The target was the RusA family crossover junction endodeoxyribonuclease from Chlorobium phaeovibrioides.

Target sequence: MHYEFLIPGTPQALKRHRTYRFGNKNINVDPSSAAKENFLLQALEHRPPEPLREALAVTLQFCFARPKSHFRGKSSTRLKADAPHWHTGRPDVDNLQKFIMDSLNGTFWHDDSCIASIKAEKIYHAVPGIHIRIEAASDPSVSSNRTEP

Starting minibinder: SAEAERRFREGVRLQKAVKRDLQRALGDDAPMLNLAIQFFREASVPGKPSEFDFEKFRRKARDAMEDMDPKHARKMEAAVRIVRRMDEKLAAQ

Computed backbone of the complex, before any changes:
Amino acid sequence: MHYEFLIPGTPQALKRHRTYRFGNKNINVDPSSAAKENFLLQALEHRPPEPLREALAVTLQFCFARPKSHFRGKSSTRLKADAPHWHTGRPDVDNLQKFIMDSLNGTFWHDDSCIASIKAEKIYHAVPGIHIRIEAASDPSVSSNRTEP
Amino acid sequence: SAEAERRFREGVRLQKAVKRDLQRALGDDAPMLNLAIQFFREASVPGKPSEFDFEKFRRKARDAMEDMDPKHARKMEAAVRIVRRMDEKLAAQ
């Protein structure tokens, strides 16, 4: 089993729930709700026929557009020799990862607990987007002589 | 089946339309927009865009409106009407 796809657009981090006041009513609101819905609707064409239930290995690559300071002079295409590959600013990679997991939970996998392994990285790229790969987690026991008590 | 795939595609189309309509009606008030979409997601069935629990959505909206000021309550009522229209279209397919 293998799923691999790209969702275009600047990666977004999950924001904390916050309490907002509406007159005399205080309500705890997920300020990421609209963004997660938009992301999910773009991702749905890539969904498995049923939510995955096996042990999963997930790989995420968050691609951020390069600022003008990465380019030579007024160029929009020629990079400085020292333009960084790795994105080390905000948003934090853990919050980016949580956004994806919250958005896809229940649709791509039955529950986030199915994810046995996850790798996430932030990079600069010409085109902003999120590369997502979902695979069955490897079983290290296959070719060993297994003797369990 | 061909019918299941058609229902899925129509469900996705209707949910995208709801998002656009909610953005149009509530987009000037990000907390209200996010609250309406939060209730929408809670009433949805993961992976099944043609399935929706409108009574759950309406109950959450009604509970939220109980002590809201009139301006915010009217925005939530607009959201209820928008989501109701989607639910009616889902039921008709």

No binding measurements entered this work; every structure and outcome was predicted.

## Variant 1

Applied to the starting design, Ala30 to Glu with Met68 to Val was predicted to favor binding, and the pair became the current lead. Binder position 30 made no steady contact either way. Loop residue 68 switched its packing from target Phe22 to Lys25. The backbones of binder Ala64 and Glu66 gained hydrogen bonds to that lysine, while Asp67 lost contacts with target Asn24. The loop may have settled better, but neither mutation was tested alone.

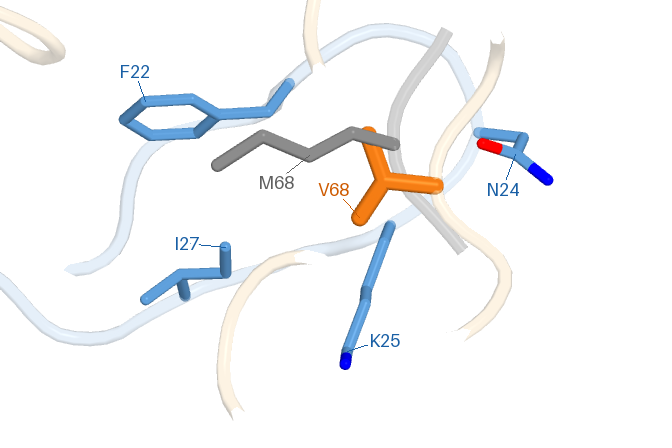
Met68 to Val near target Phe22, Asn24 and Lys25, with the old side chain gray, the new one orange and target residues blue. Each close-up shows one of several predicted models, with close polar atoms joined by dashes; a bond that most other predictions lack is treated as absent in the text.

## Variant 2

Next we looked at Gln23 to Glu. The predicted call was sharply reduced binding, with no reliable placement of the binder. This helix 1 glutamine had no steady target contact, so the contacts did not explain the loss.

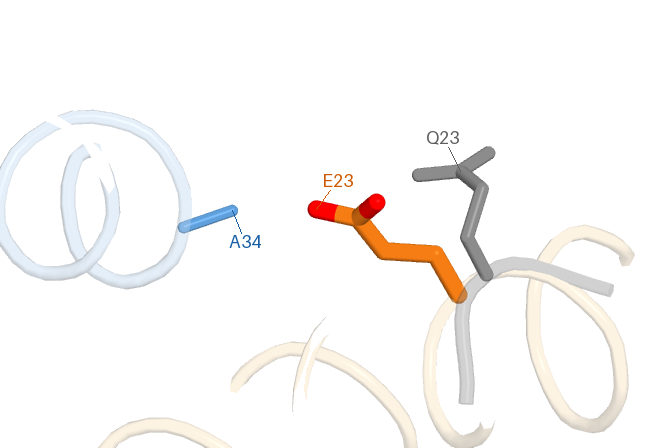
Gln23 to Glu, overlaid on the earlier pose near target Ala34.

## Variant 3

Our calculations indicated that Ile37 to Lys with Val68 to Ser strongly disfavored complex formation. No dependable pose emerged. Binder Ile37, in helix 2, had rested against target Ser33, Ala34 and Glu37, and Val68 against target Lys25. Both mutations replaced branched nonpolar side chains with polar ones, and either could have been responsible.

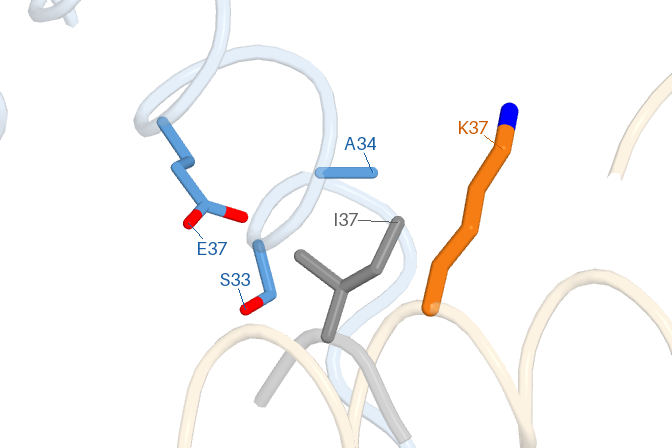
Ile37 to Lys near target Ser33, Ala34 and Glu37.

## Variant 4

The computed verdict on Pro31 to Trp with Arg41 to His was much weaker binding. In helix 2, the tryptophan kept the proline's contacts with target Tyr20 and Phe22 and added target Val29 and Pro31. Binder Arg41 had lain along target Ser33, Lys36 and Glu37, forming a salt bridge with the glutamate, which the shorter histidine only grazed. Losing that charge pair was a plausible cause, though the bulky tryptophan may have contributed.

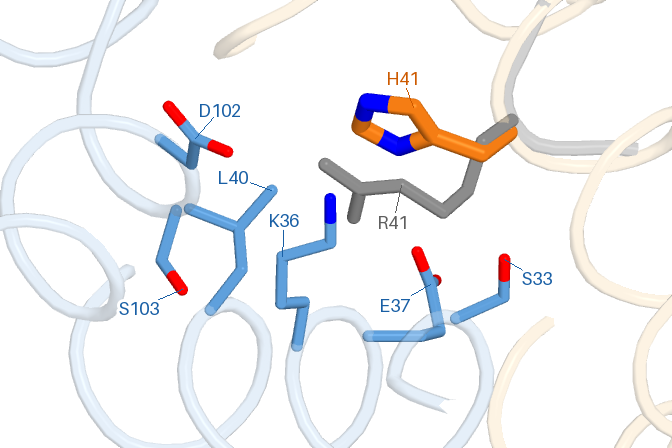
Arg41 to His near target Ser33, Lys36 and Glu37.

## Variant 5

In the current lead, Phe8 to Tyr was predicted to be binding-neutral and was not kept. The helix 1 phenylalanine had packed against target Leu44 and Arg47. Tyrosine stayed against the arginine and hydrogen-bonded to it but lost the leucine, perhaps an even trade.

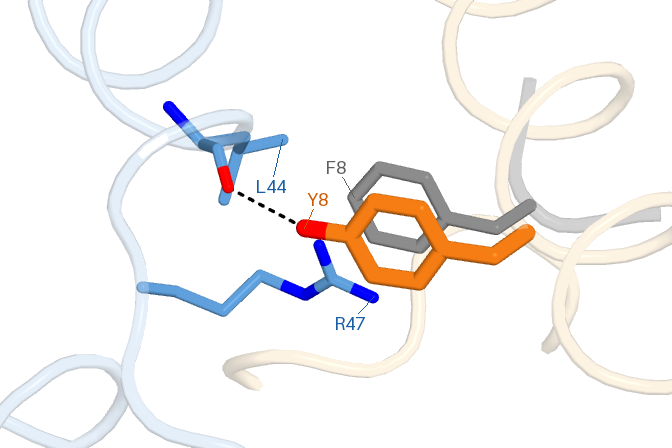
Phe8 to Tyr beside target Leu44 and Arg47.

## Variant 6

We examined Pro31 to Lys with Asn34 to Leu, and the prediction was a large drop in binding. Lysine still lay against target Tyr20 and Phe22. Binder Asn34, in helix 2, had hydrogen-bonded to the backbone of target Ala34. Leucine retained the packing on target Pro31 and bonded to target Ser33 through its own backbone, but its side chain could not replace the amide's bond. That may have mattered, although the two mutations were not separated.

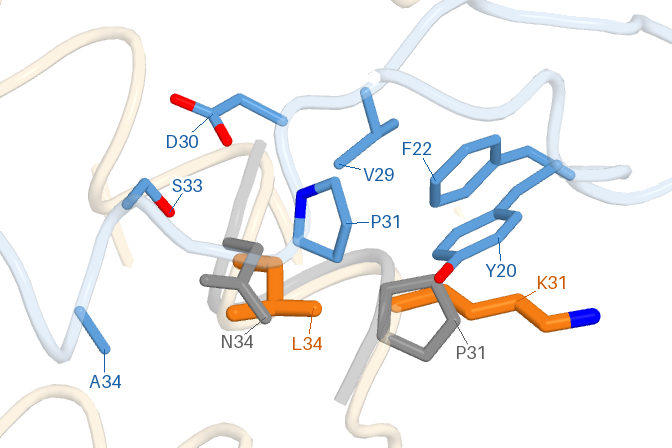
Asn34 to Leu and Pro31 to Lys near target Tyr20, Phe22, Pro31 and Ala34.

## Variant 7

Calculations indicated that Phe8 to Trp with Pro31 to Asp disfavored complex formation. Both kept their target partners, Leu44 and Arg47 for the tryptophan and Tyr20 and Phe22 for the aspartate, so the contacts offered no clear cause. A carboxylate may suit aromatic rings less well than proline does, but the larger ring at binder position 8 could also have been costly.

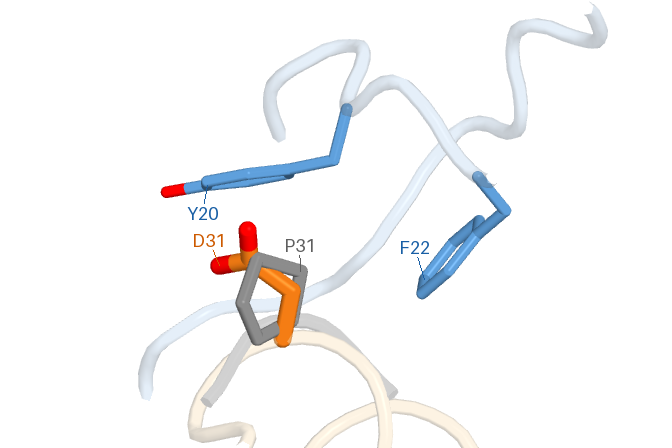
Pro31 to Asp beside target Tyr20 and Phe22.

## Variant 8

For Ile37 to Arg, the predicted verdict was greatly reduced binding. Arginine formed a salt bridge with target Glu37 but kept only target Ala34 of the isoleucine's three packing partners. Binder Asn34 also lost its bond to that alanine, and binder Arg41 its packing on the glutamate. Together with the earlier lysine variant, this suggested that the site favored compact nonpolar packing over another positive charge.

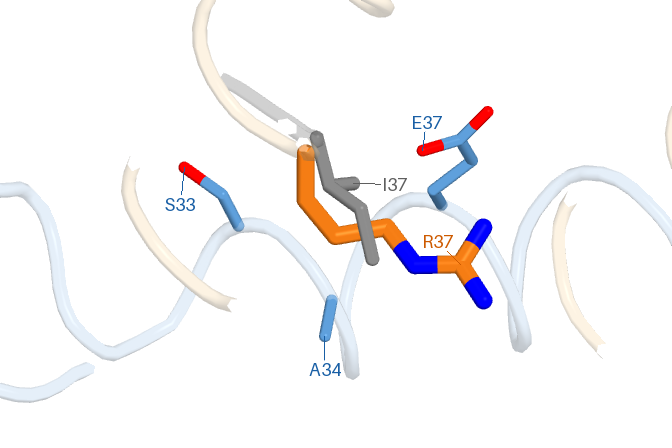
Ile37 to Arg near target Ser33, Ala34 and Glu37.

## Variant 9

Applied to the current lead, Lys16 to Leu with Leu35 to Trp strongly disfavored binding in the model. The binder adopted a different pose, with helix 1 residue 16 moving from target Leu41 to Glu37 and Leu40. Binder Leu35, in helix 2, had nestled against target Phe22, Ile27 and Val29, whereas tryptophan found no steady partner. It may have been too large for that hydrophobic patch, though its effect was not isolated.

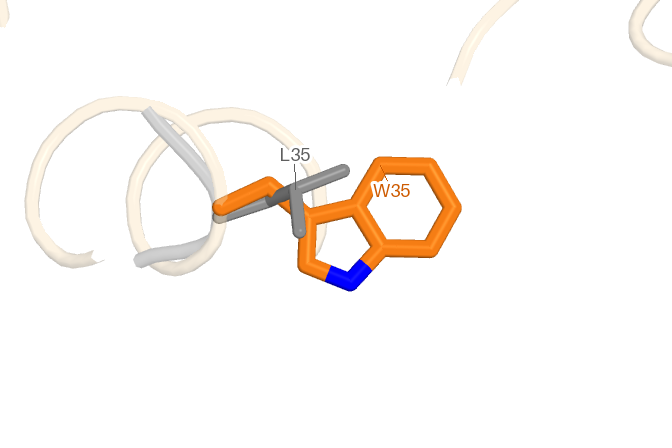
Leu35 to Trp, with the old binder overlaid on the new pose and no target residue near enough to draw.

## Variant 10

We looked at Lys16 to Arg. The predicted call was no real change in binding, and lysine stayed. Packing against target Leu41 gave way to a hydrogen bond with that residue's backbone, so either long, basic side chain appeared acceptable.

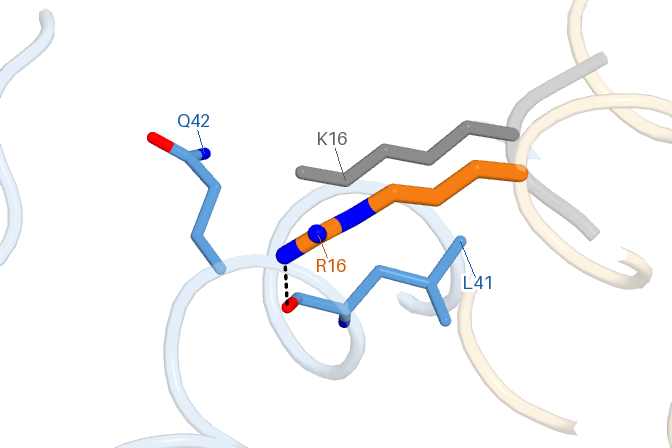
Lys16 to Arg near target Leu41 and Gln42.

## Variant 11

Our calculations indicated that Lys19 to Phe favored complex formation, making this variant the current lead. The helix 1 lysine had made no steady contact in the preceding lead. Phenylalanine packed against target Ala34, Glu37, Asn38 and Leu41, and binder Val12 gained contact with target Leu44. The ring probably helped by covering an underused stretch of the target helix.

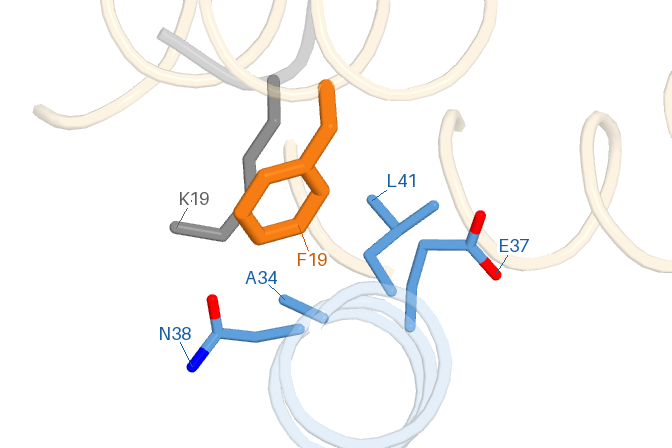
Lys19 to Phe beside target Ala34, Glu37, Asn38 and Leu41.

## Variant 12

The computed verdict on Asn34 to Met was a steep loss of binding. Asparagine had hydrogen-bonded to the backbone at target Pro31, Ser33 and Ala34. Methionine packed on target Tyr20 and Pro31, but only a bond from its own backbone to target Ser33 remained. Binder Ile37 also lost contact with target Glu37. As with leucine, nonpolar packing seemed a poor substitute for an amide that satisfied backbone polar groups.

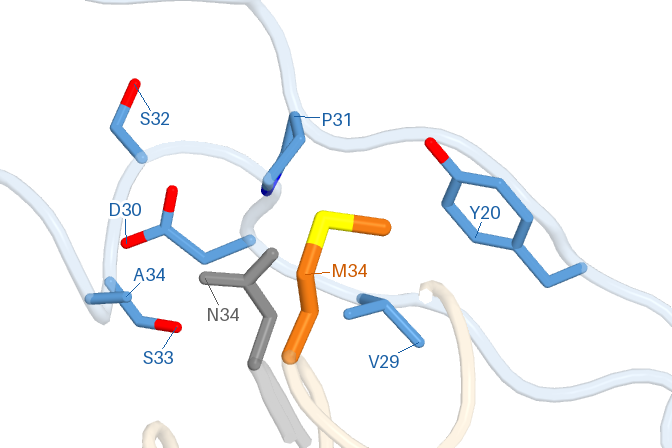
Asn34 to Met near target Tyr20, Pro31, Ser33 and Ala34.

## Variant 13

Introduced into the current lead, Phe19 to Tyr with Val68 to Met was predicted to be binding-neutral, and neither was retained. Tyrosine covered the same target residues as phenylalanine. Methionine returned to target Phe22, and the binder's backbone bonds shifted, with Ala64 and Glu66 releasing target Lys25 and Asp69 bonding to target Gly23. The two loop arrangements appeared comparable.

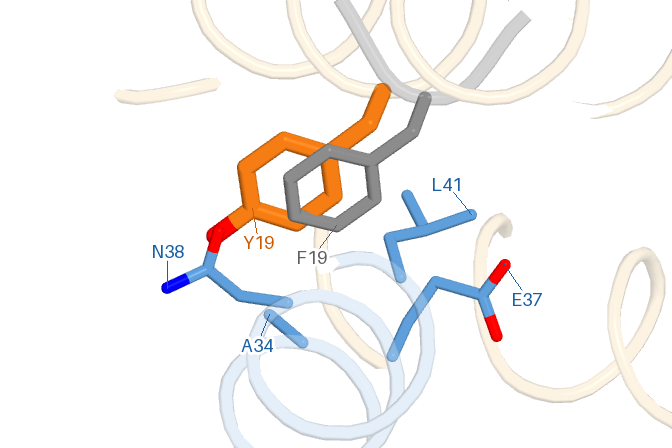
Phe19 to Tyr beside target Ala34, Glu37, Asn38 and Leu41.

## Variant 14

We then examined Glu66 to Gln, which did essentially nothing to predicted binding and was set aside. Both loop residues bonded to target Lys25 through their backbone, which probably made the side-chain charge unimportant.

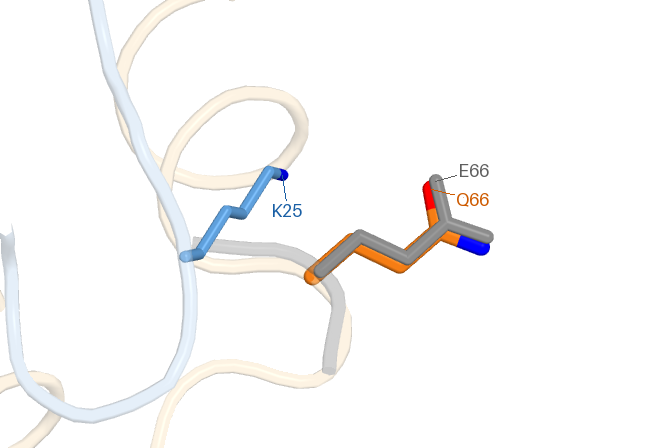
Glu66 to Gln near target Lys25.

## Variant 15

Calculations indicated that His72 to Trp was neutral toward complex formation, so histidine remained. In helix 4, the larger ring kept target Phe22 and added target Gly23, but binder Leu35 lost its contact with that phenylalanine. The gain and loss may have cancelled.

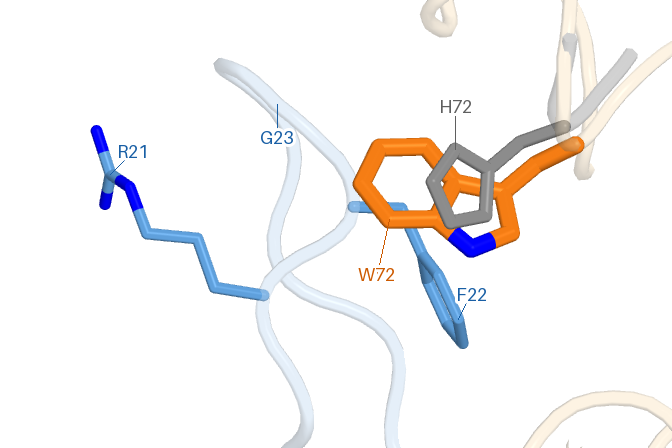
His72 to Trp near target Arg21, Phe22 and Gly23.

## Variant 16

The predicted verdict on Asp21 to Glu with Val68 to Met was unchanged binding, and the current lead stood. Binder position 21, in helix 1, had no steady contact either way. Methionine again traded target Lys25 for Phe22, with the same loop rearrangement as before. This second neutral result cautioned against crediting valine alone for the first variant's gain.

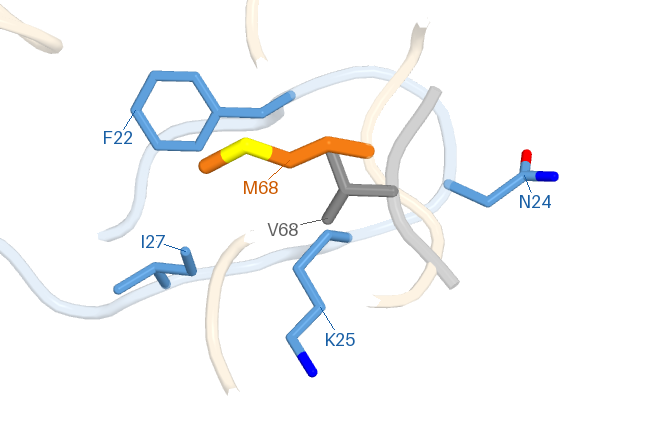
Val68 to Met near target Phe22, Asn24 and Lys25.

## The final design and the target's preferences

The best design was variant 11, carrying Ala30 to Glu, Met68 to Val and Lys19 to Phe. Its interface was modelled confidently, and its predicted binding was far better than that of the starting design.

Final sequence: SAEAERRFREGVRLQKAVFRDLQRALGDDEPMLNLAIQFFREASVPGKPSEFDFEKFRRKARDAMEDVDPKHARKMEAAVRIVRRMDEKLAAQ

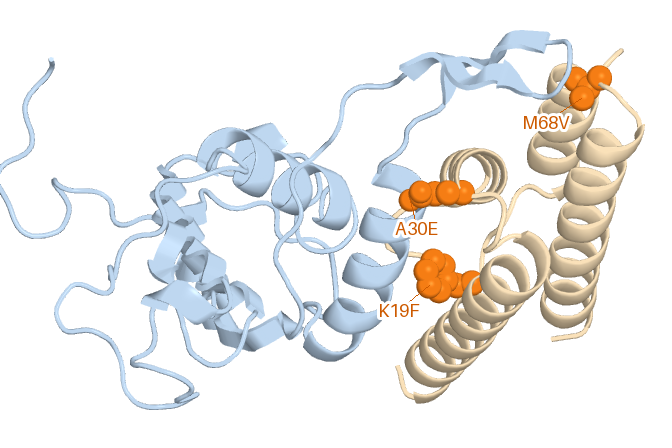
The final complex, with the target pale blue, the binder pale orange and side chains changed from the start as orange spheres.

Along the target's helical face, the predictions favored an aromatic ring at binder position 19, against target Ala34, Glu37, Asn38 and Leu41. Beside it, they favored the binder's Asn34 for hydrogen bonds to the target backbone and Ile37 for compact packing. Evidence from paired mutations also supported keeping binder Arg41 for its salt bridge to target Glu37, and binder Pro31 and Leu35 against the hydrophobic strands around target Phe22.

There was more latitude at the edges. The binder tolerated Phe or Tyr at position 8, Lys or Arg at 16, Glu or Gln at 66, Val or Met at 68, and His or Trp at 72, with the loop engaging target Asn24 and Lys25 largely through its backbone. The predictions argued against nonpolar replacements for binder Asn34, positive charge at position 37, glutamate at 23 and, less certainly, a bulky ring at 35.